How does a small protein grip a surface that offers both greasy side chains and the polar backbone of a strand? The first call for closely fitting nonpolar partners, the second for well-aligned hydrogen bonds. That is the problem a 71-residue minibinder faces at this site on peroxisomal trans-2-enoyl-CoA reductase from Pseudomonadota.

Target sequence: MNGWLAGKRARIEGDAPAITAAIEAAGAVLVADGEGDCDIWVHIAPHSEIKRAHEIGYSEWRANLDAGLDRRFLGAQKFAAECRKRGRGGAVLFVGAPEQALGADHAAAAGALGNLTKTLGVEWARDGIRVNSILTRTSEETLGHLAAYLVSDYAAYVTGAVMGVDLDD

Starting binder: NNDGDKLFAIYDIEMVAEDGSHSIDVDPLAFPRTLSDREAERRIDKYVDDIIRIVFGDRKVRVRTERVGEV

Predicted structure:
């Protein structure tokens, strides 16, 4: 990974220490929203307790769809607009658990991920904006390495990919 | 005219370490039909080689690549 992300600016939303560490170790500068140009946007789905479907209230249902689904689309949309404005491409990475490992609200958001990734990956390819996703039950160092690869120029022709990592029980 | 309407060739890729330490399953990847099958497979081979080096290191890895359809 040494130097793979040198000169890149990355915005990471969500909590994945292995991904954050790997992106920094590869040479990227982490930036906050509004801190200037961004080449990479990573969104990690929030984690919450699994509830039985009948125990999920409407407002909780909406909040979890907002956090897991709406945020991914709107965040990627904003990132893509920033890329187009500066005339350069970029890389989007969505990270989360497979829907089979989640309660109904989070599983609904996760179930949309595949189609969102593929649709945006195809549509934005002409702008040099790549969109990929990782589905995993783990947060090991290998996850960080894969994430750094997918947002690097070494993955320049990889877009619309949905990758399951260590999904076997 | 169904072949003429299809824009993408679809490939399925799976990588499994023989020691059981890791596995990666790539949901079907789409390659433009303007890209020959030979060129798509070359890109997949490079992609797989890169991932094996990065994730699996020196482990022995069983790889399956399969063209599974068109859309």
């Amino acid at each position: 990974m040494n130097g793979w992300l040198a000169g890149k600016r990355a915005r990471i939303e969500g909590d994945a220490p292995a991904i954050t560490a790997a992106i920094e170790a590869a040479g990227a500068v982490l930036v906050a929203d509004g801190e200037g140009d961004c080449d990479i946007w990573v969104h990690i789905a929030p984690h919450s307790e699994i509830k039985r479907a009948h125990e999920i209230g409407y407002s909780e249902w909406r909040a979890n769809l907002d956090a897991g689904l709406d945020r991914r689309f709107l965040g990627a949309q904003k990132f893509a607009a920033e890329c187009r404005k500066r005339g350069r491409g970029g890389a989007v990475l969505f990270v989360g658990a497979p829907e089979q490992a989640l309660g109904a609200d989070h599983a609904a958001a996760a179930g949309a991920l595949g189609n969102l990734t593929k649709t945006l990956g195809v549509e934005w390819a002409r702008d040099g904006i790549r969109v990929n996703s990782i589905l995993t039950r783990t947060s090991e160092e290998t996850l960080g390495h894969l994430a750094a690869y997918l947002v690097s120029d070494y993955a320049a022709y990889v877009t619309g990919a949905v990758m399951g990592v260590d999904l076997d029980d | 005219n169904n072949d003429g309407d299809k824009l993408f060739a679809i490939y399925d890729i799976e990588m499994v370490a023989e020691d059981g330490s890791h596995s990666i399953d790539v949901d079907p990847l789409a390659f433009p039909r303007t890209l020959s099958d030979r060129e798509a497979e070359r890109r997949i081979d490079k992609y797989v080689d890169d991932i094996i080096r990065i994730v699996f290191g020196d482990r022995k890895v069983r790889v399956r690549t399969e063209r599974v359809g068109e859309v």

Nothing here is measured; every structure and outcome is a computed prediction. Each variant is built on and compared with the working design, the best so far. Initially that is the starting binder, which cannot be placed reliably on the target.

## Variant 1: L29V/I54Q

The binder's L29 lies in strand 2 and its I54 in helix 1, neither with known partners. What does L29V/I54Q do to affinity?

Prediction: It lowers it. Both substitutions remove nonpolar surface, but their effects cannot be separated here.

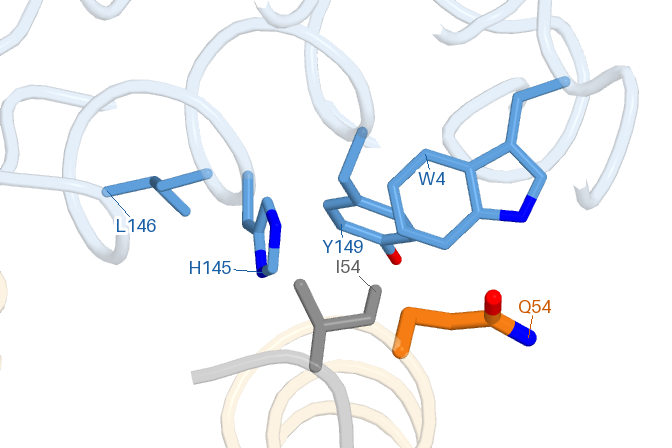
I54Q, with the old side chain in gray, the new one in orange and target residues W4, H145, L146 and Y149 in blue. Each close-up shows one of several predicted models, with close polar atoms joined by dashes; the text counts only contacts that most of the models share.

## Variant 2: S21N

S21 sits in a binder loop, its contacts unknown. What is the expected effect of the larger amide in S21N?

Prediction: Binding should diminish. The binder's placement stays uncertain, so no contact explains why.

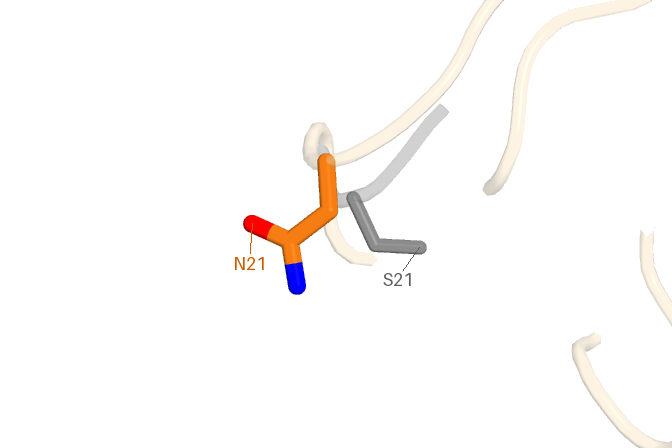
S21N, with no target residue near enough to be drawn.

## Variant 3: K46W

K46, in the binder's helix 1, has no established partner. Does trading its charge for a large ring, K46W, help or harm binding?

Prediction: Neither, really. Extra aromatic surface does not settle the binder into place, and lysine stays.

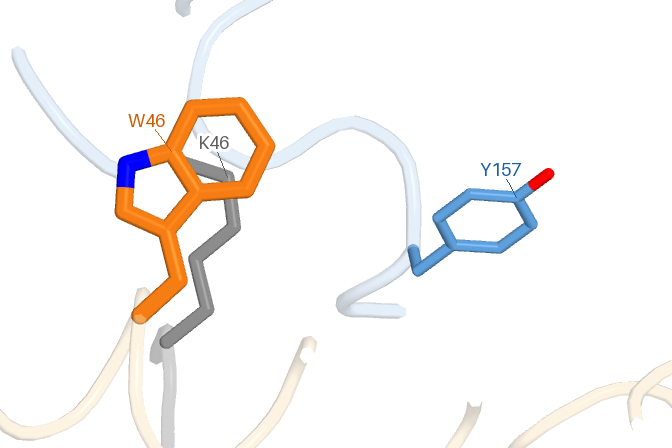
K46W beside target Y157.

## Variant 4: Y47V/I51Q

Y47 and I51 share that helix, also without assignable contacts. After Y47V/I51Q, does binding go down?

Prediction: Yes, it goes down. Lost nonpolar bulk is a plausible cause, though either substitution could be responsible.

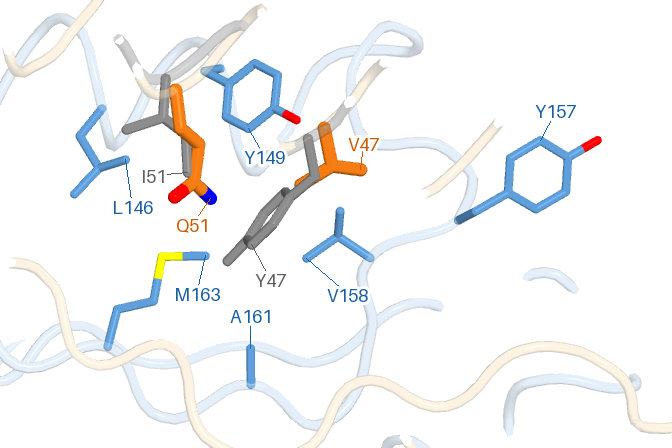
Y47V/I51Q among target L146, Y149, Y157, V158, A161 and M163.

## Variant 5: D50M

D50 is an acidic residue of the binder's helix whose target neighbours are uncertain. Is D50M a gain or a loss for binding?

Prediction: Seemingly a wash. Exchanging the charge for a flexible nonpolar chain leaves the docking unresolved, and aspartate is retained.

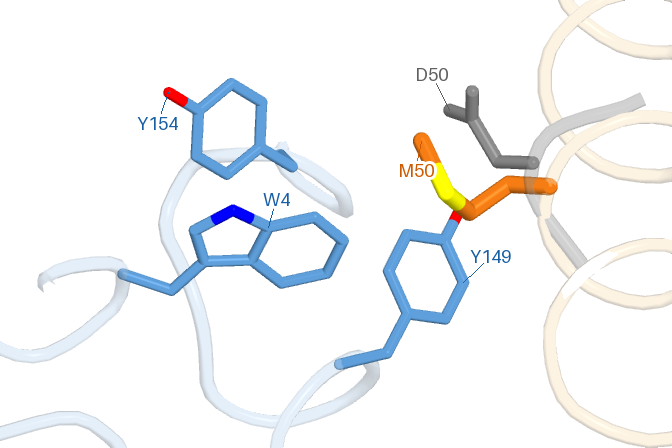
D50M with target W4, Y149 and Y154.

## Variant 6: I54Q

The binder's I54, its partners undefined, now changes alone. What does I54Q do to affinity?

Prediction: It lowers it, even without L29V. This suggests that isoleucine's shape or nonpolar character matters, although no dependable contacts confirm it.

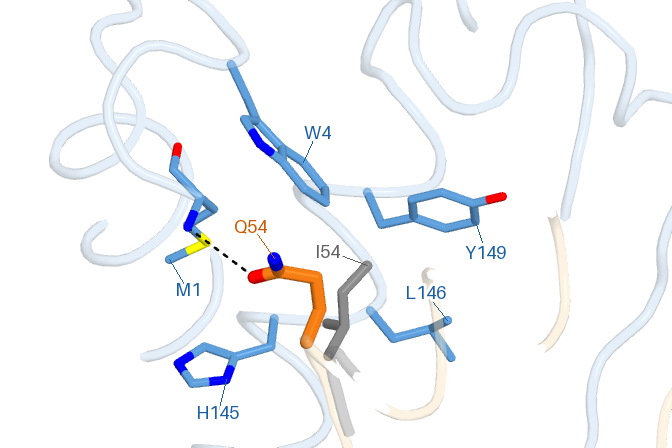
I54Q with target M1, W4, H145, L146 and Y149.

## Variant 7: D50Y

Back at the binder's D50, there is still no trustworthy contact to reason from. What effect should D50Y have?

Prediction: It is expected to diminish binding. Since methionine is tolerated, the rigid ring is a likelier cause than the lost charge.

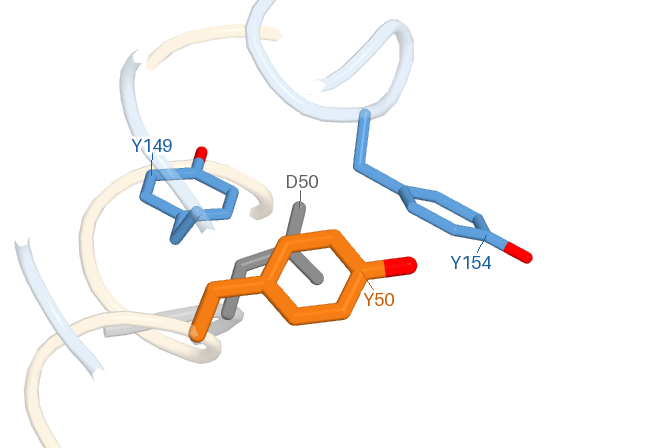
D50Y near target Y149 and Y154.

## Variant 8: K46R

K46R keeps the positive charge at this helix position of the binder, where lysine's contacts are unresolved. Does it help or harm binding?

Prediction: It does neither. Arginine, like tryptophan, offers no apparent advantage and is not kept.

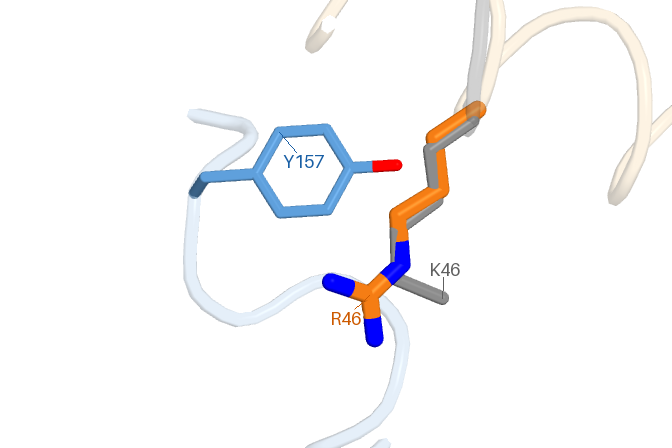
K46R beside target Y157.

## Variant 9: S21E/I24L

S21E/I24L adds a charge to the binder's loop and moves a side-chain branch in strand 2. Neither original residue has a clear partner. Does binding fall?

Prediction: Yes, it falls. Both variants that replace S21 fare worse, hinting that serine suits the loop, but I24L could also be to blame.

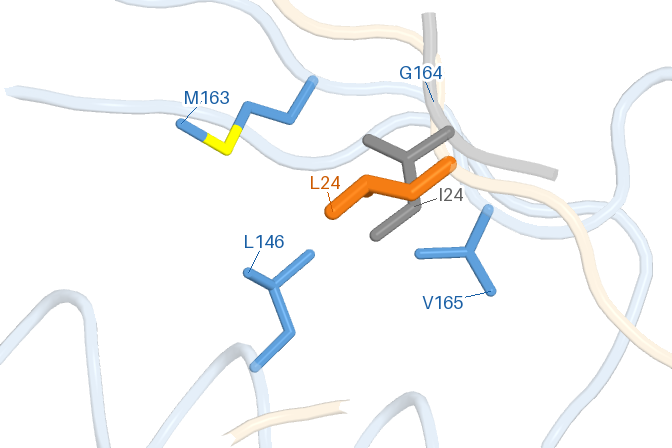
I24L with target L146, M163, G164 and V165.

## Variant 10: D25N

D25 lies in the binder's strand 2, with undetermined contacts. Is neutralizing it through D25N a gain or a loss?

Prediction: Apparently neither. The binder still lacks a convincing position, and the starting sequence remains the working design.

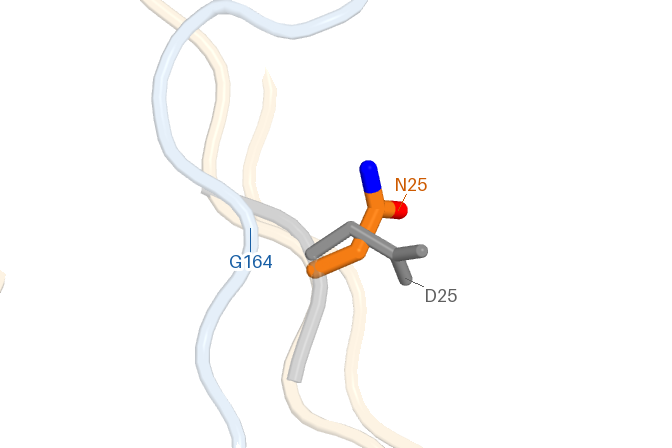
D25N next to target G164.

## Variant 11: I24V

I24V trims one carbon from the binder's I24, a strand 2 residue with no identified partner. What does this do to affinity?

Prediction: It raises it. The binder now docks convincingly, with V24 against target M163 and V165. Valine keeps the branch near the backbone that suits strands, and its smaller size may let the surfaces meet. I24V enters the working design.

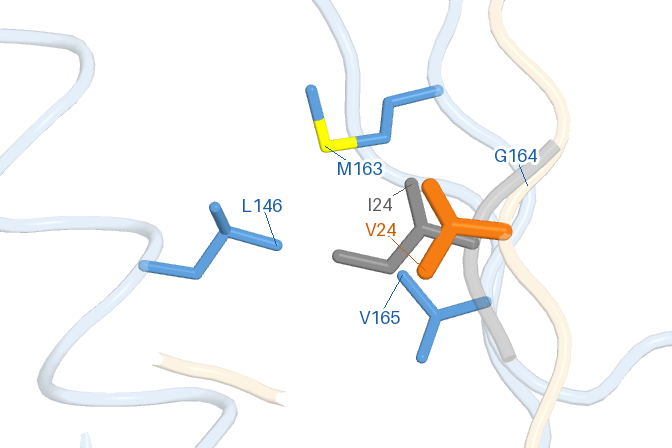
I24V with target L146, M163, G164 and V165.

## Variant 12: I54L

In the working design, I54 of helix 1 nestles against target W4, H145, L146 and Y149. What is the expected effect of its isomer, in I54L?

Prediction: Binding should diminish sharply. The binder loses its defined placement, so I54 stays. Leucine is similarly greasy, and glutamine also fares worse, which suggests that this patch needs isoleucine's particular shape.

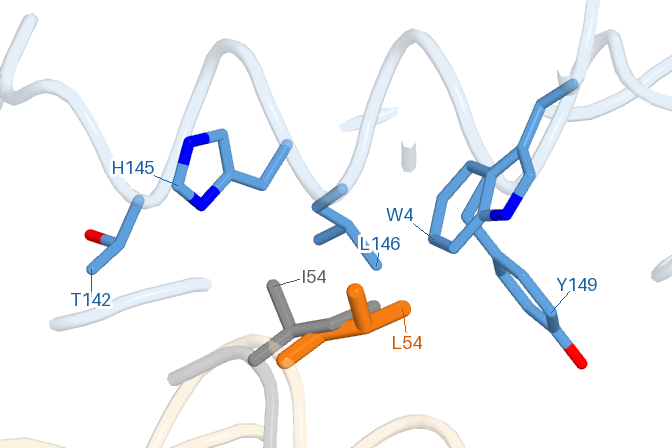
I54L among target W4, T142, H145, L146 and Y149.

## Variant 13: Y47L

Y47, on the binder's helix, rests against target Y149, V158 and M163. Does Y47L help or harm binding?

Prediction: It helps greatly. L47 keeps those partners and adds target Y157, through both packing and a hydrogen bond from its own backbone. The binder's D25 also meets target G164.

Leucine may let the helix sit closer while still filling the space. Valine may be too short, though it appears only alongside I51Q and on a different working design. Y47L is carried forward.

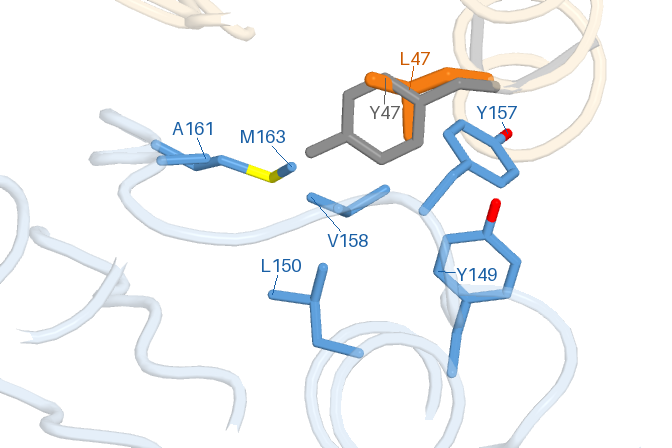
Y47L among target Y149, L150, Y157, V158, A161 and M163.

## Variant 14: D27K/P28G

In the binder's strand 2, D27 hydrogen-bonds backbone to backbone with target V162, and P28 leans on target K118. After D27K/P28G, does binding go down?

Prediction: No, it goes up substantially. K27 keeps the bond to V162, while G28 only grazes target T159, G160 and A161. Elsewhere, binder F8 gains contact with target A125, binder L29 meets target A161, and binder A30 pairs its backbone with target T159. Binder D25 loses its packing against G164.

Removing proline's constrained ring may let the strand lie better along the target, but the charge reversal could contribute too. Both substitutions join the working design.

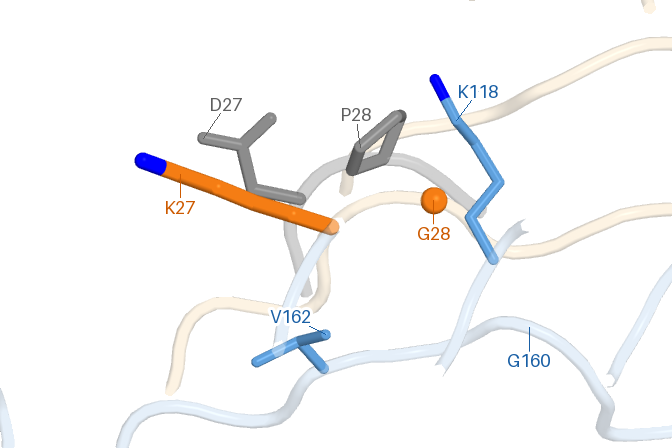
D27K/P28G with target K118, G160 and V162.

## Variant 15: R43L

R43, in the binder's helix, lies against target Y157 and hydrogen-bonds to it through its own backbone. Is R43L a gain or a loss?

Prediction: Seemingly neither. L43 keeps the packing without the hydrogen bond, suggesting that this bond is dispensable. The working design retains arginine.

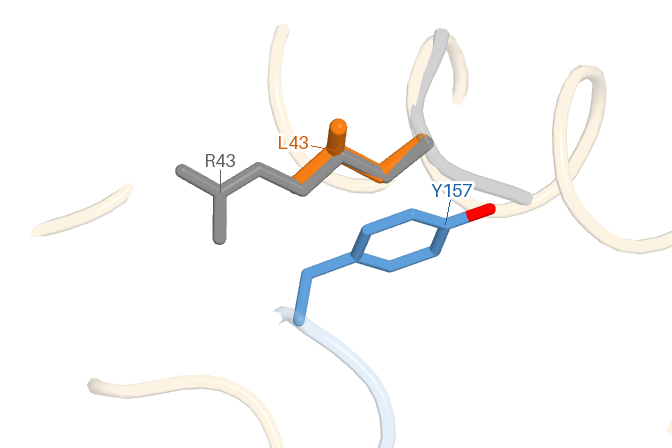
R43L beside target Y157.

## Variant 16: F31L

F31, in the binder's strand 2, also presses against target Y157. What does F31L do to affinity?

Prediction: It leaves it about unchanged. L31 only brushes Y157, so the ring's contact probably contributes little. F31 stays.

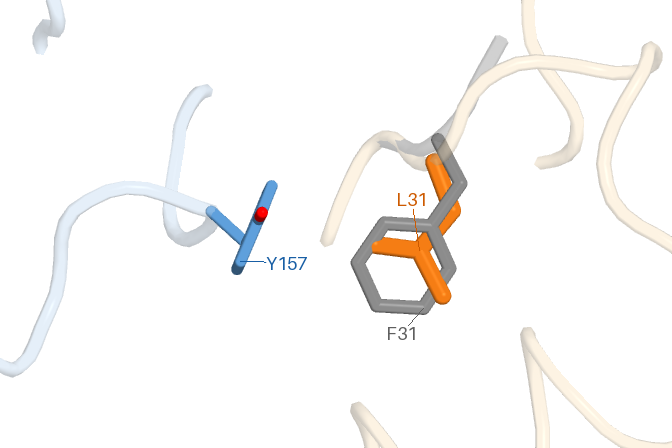
F31L beside target Y157.

## What the target wants

The best design overall carries I24V/D27K/P28G/Y47L. It has a confidently modelled interface and is predicted to bind far better than the start.

Final binder: NNDGDKLFAIYDIEMVAEDGSHSVDVKGLAFPRTLSDREAERRIDKLVDDIIRIVFGDRKVRVRTERVGEV

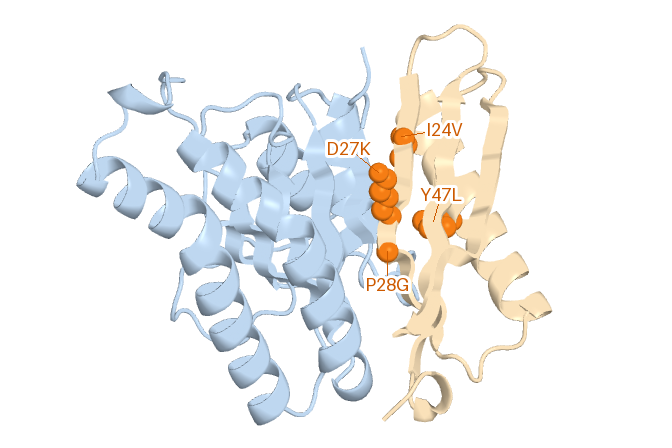
The whole final complex, with the target in pale blue, the binder in pale orange and the side chains that differ from the start as orange spheres.

The predictions favor a binder strand that pairs with the target's backbone. Binder S23, D25, K27 and A30 hydrogen-bond to target D166, G164, V162 and T159, respectively. Nonpolar side chains line this pairing, with binder V26 on target M163 and binder L29 on target V158 and A161. Along this strand, compact valine is preferred at 24, and lysine with glycine at 27 and 28 is preferred to aspartate with proline.

They also favor well-fitted aliphatic side chains on the binder's helix: leucine at 47 against target Y149, Y157, V158 and M163, isoleucine at 51 against M163, and isoleucine at 54 against W4, H145, L146 and Y149. Around this core, binder F8 and V71 cover target V122, while binder H22, K46 and D50 hydrogen-bond to target D166, the backbone of Y154, and Y149, respectively.

Binder positions 25, 31, 43 and 46 tolerate the substitutions tried, although 25 and 46 are tested only on the poorly placed starting design. On that same design, asparagine at 21 and tyrosine at 50 are disfavored. The clearest predicted warning is against replacing I54, whether with a polar side chain or with one as similar as leucine.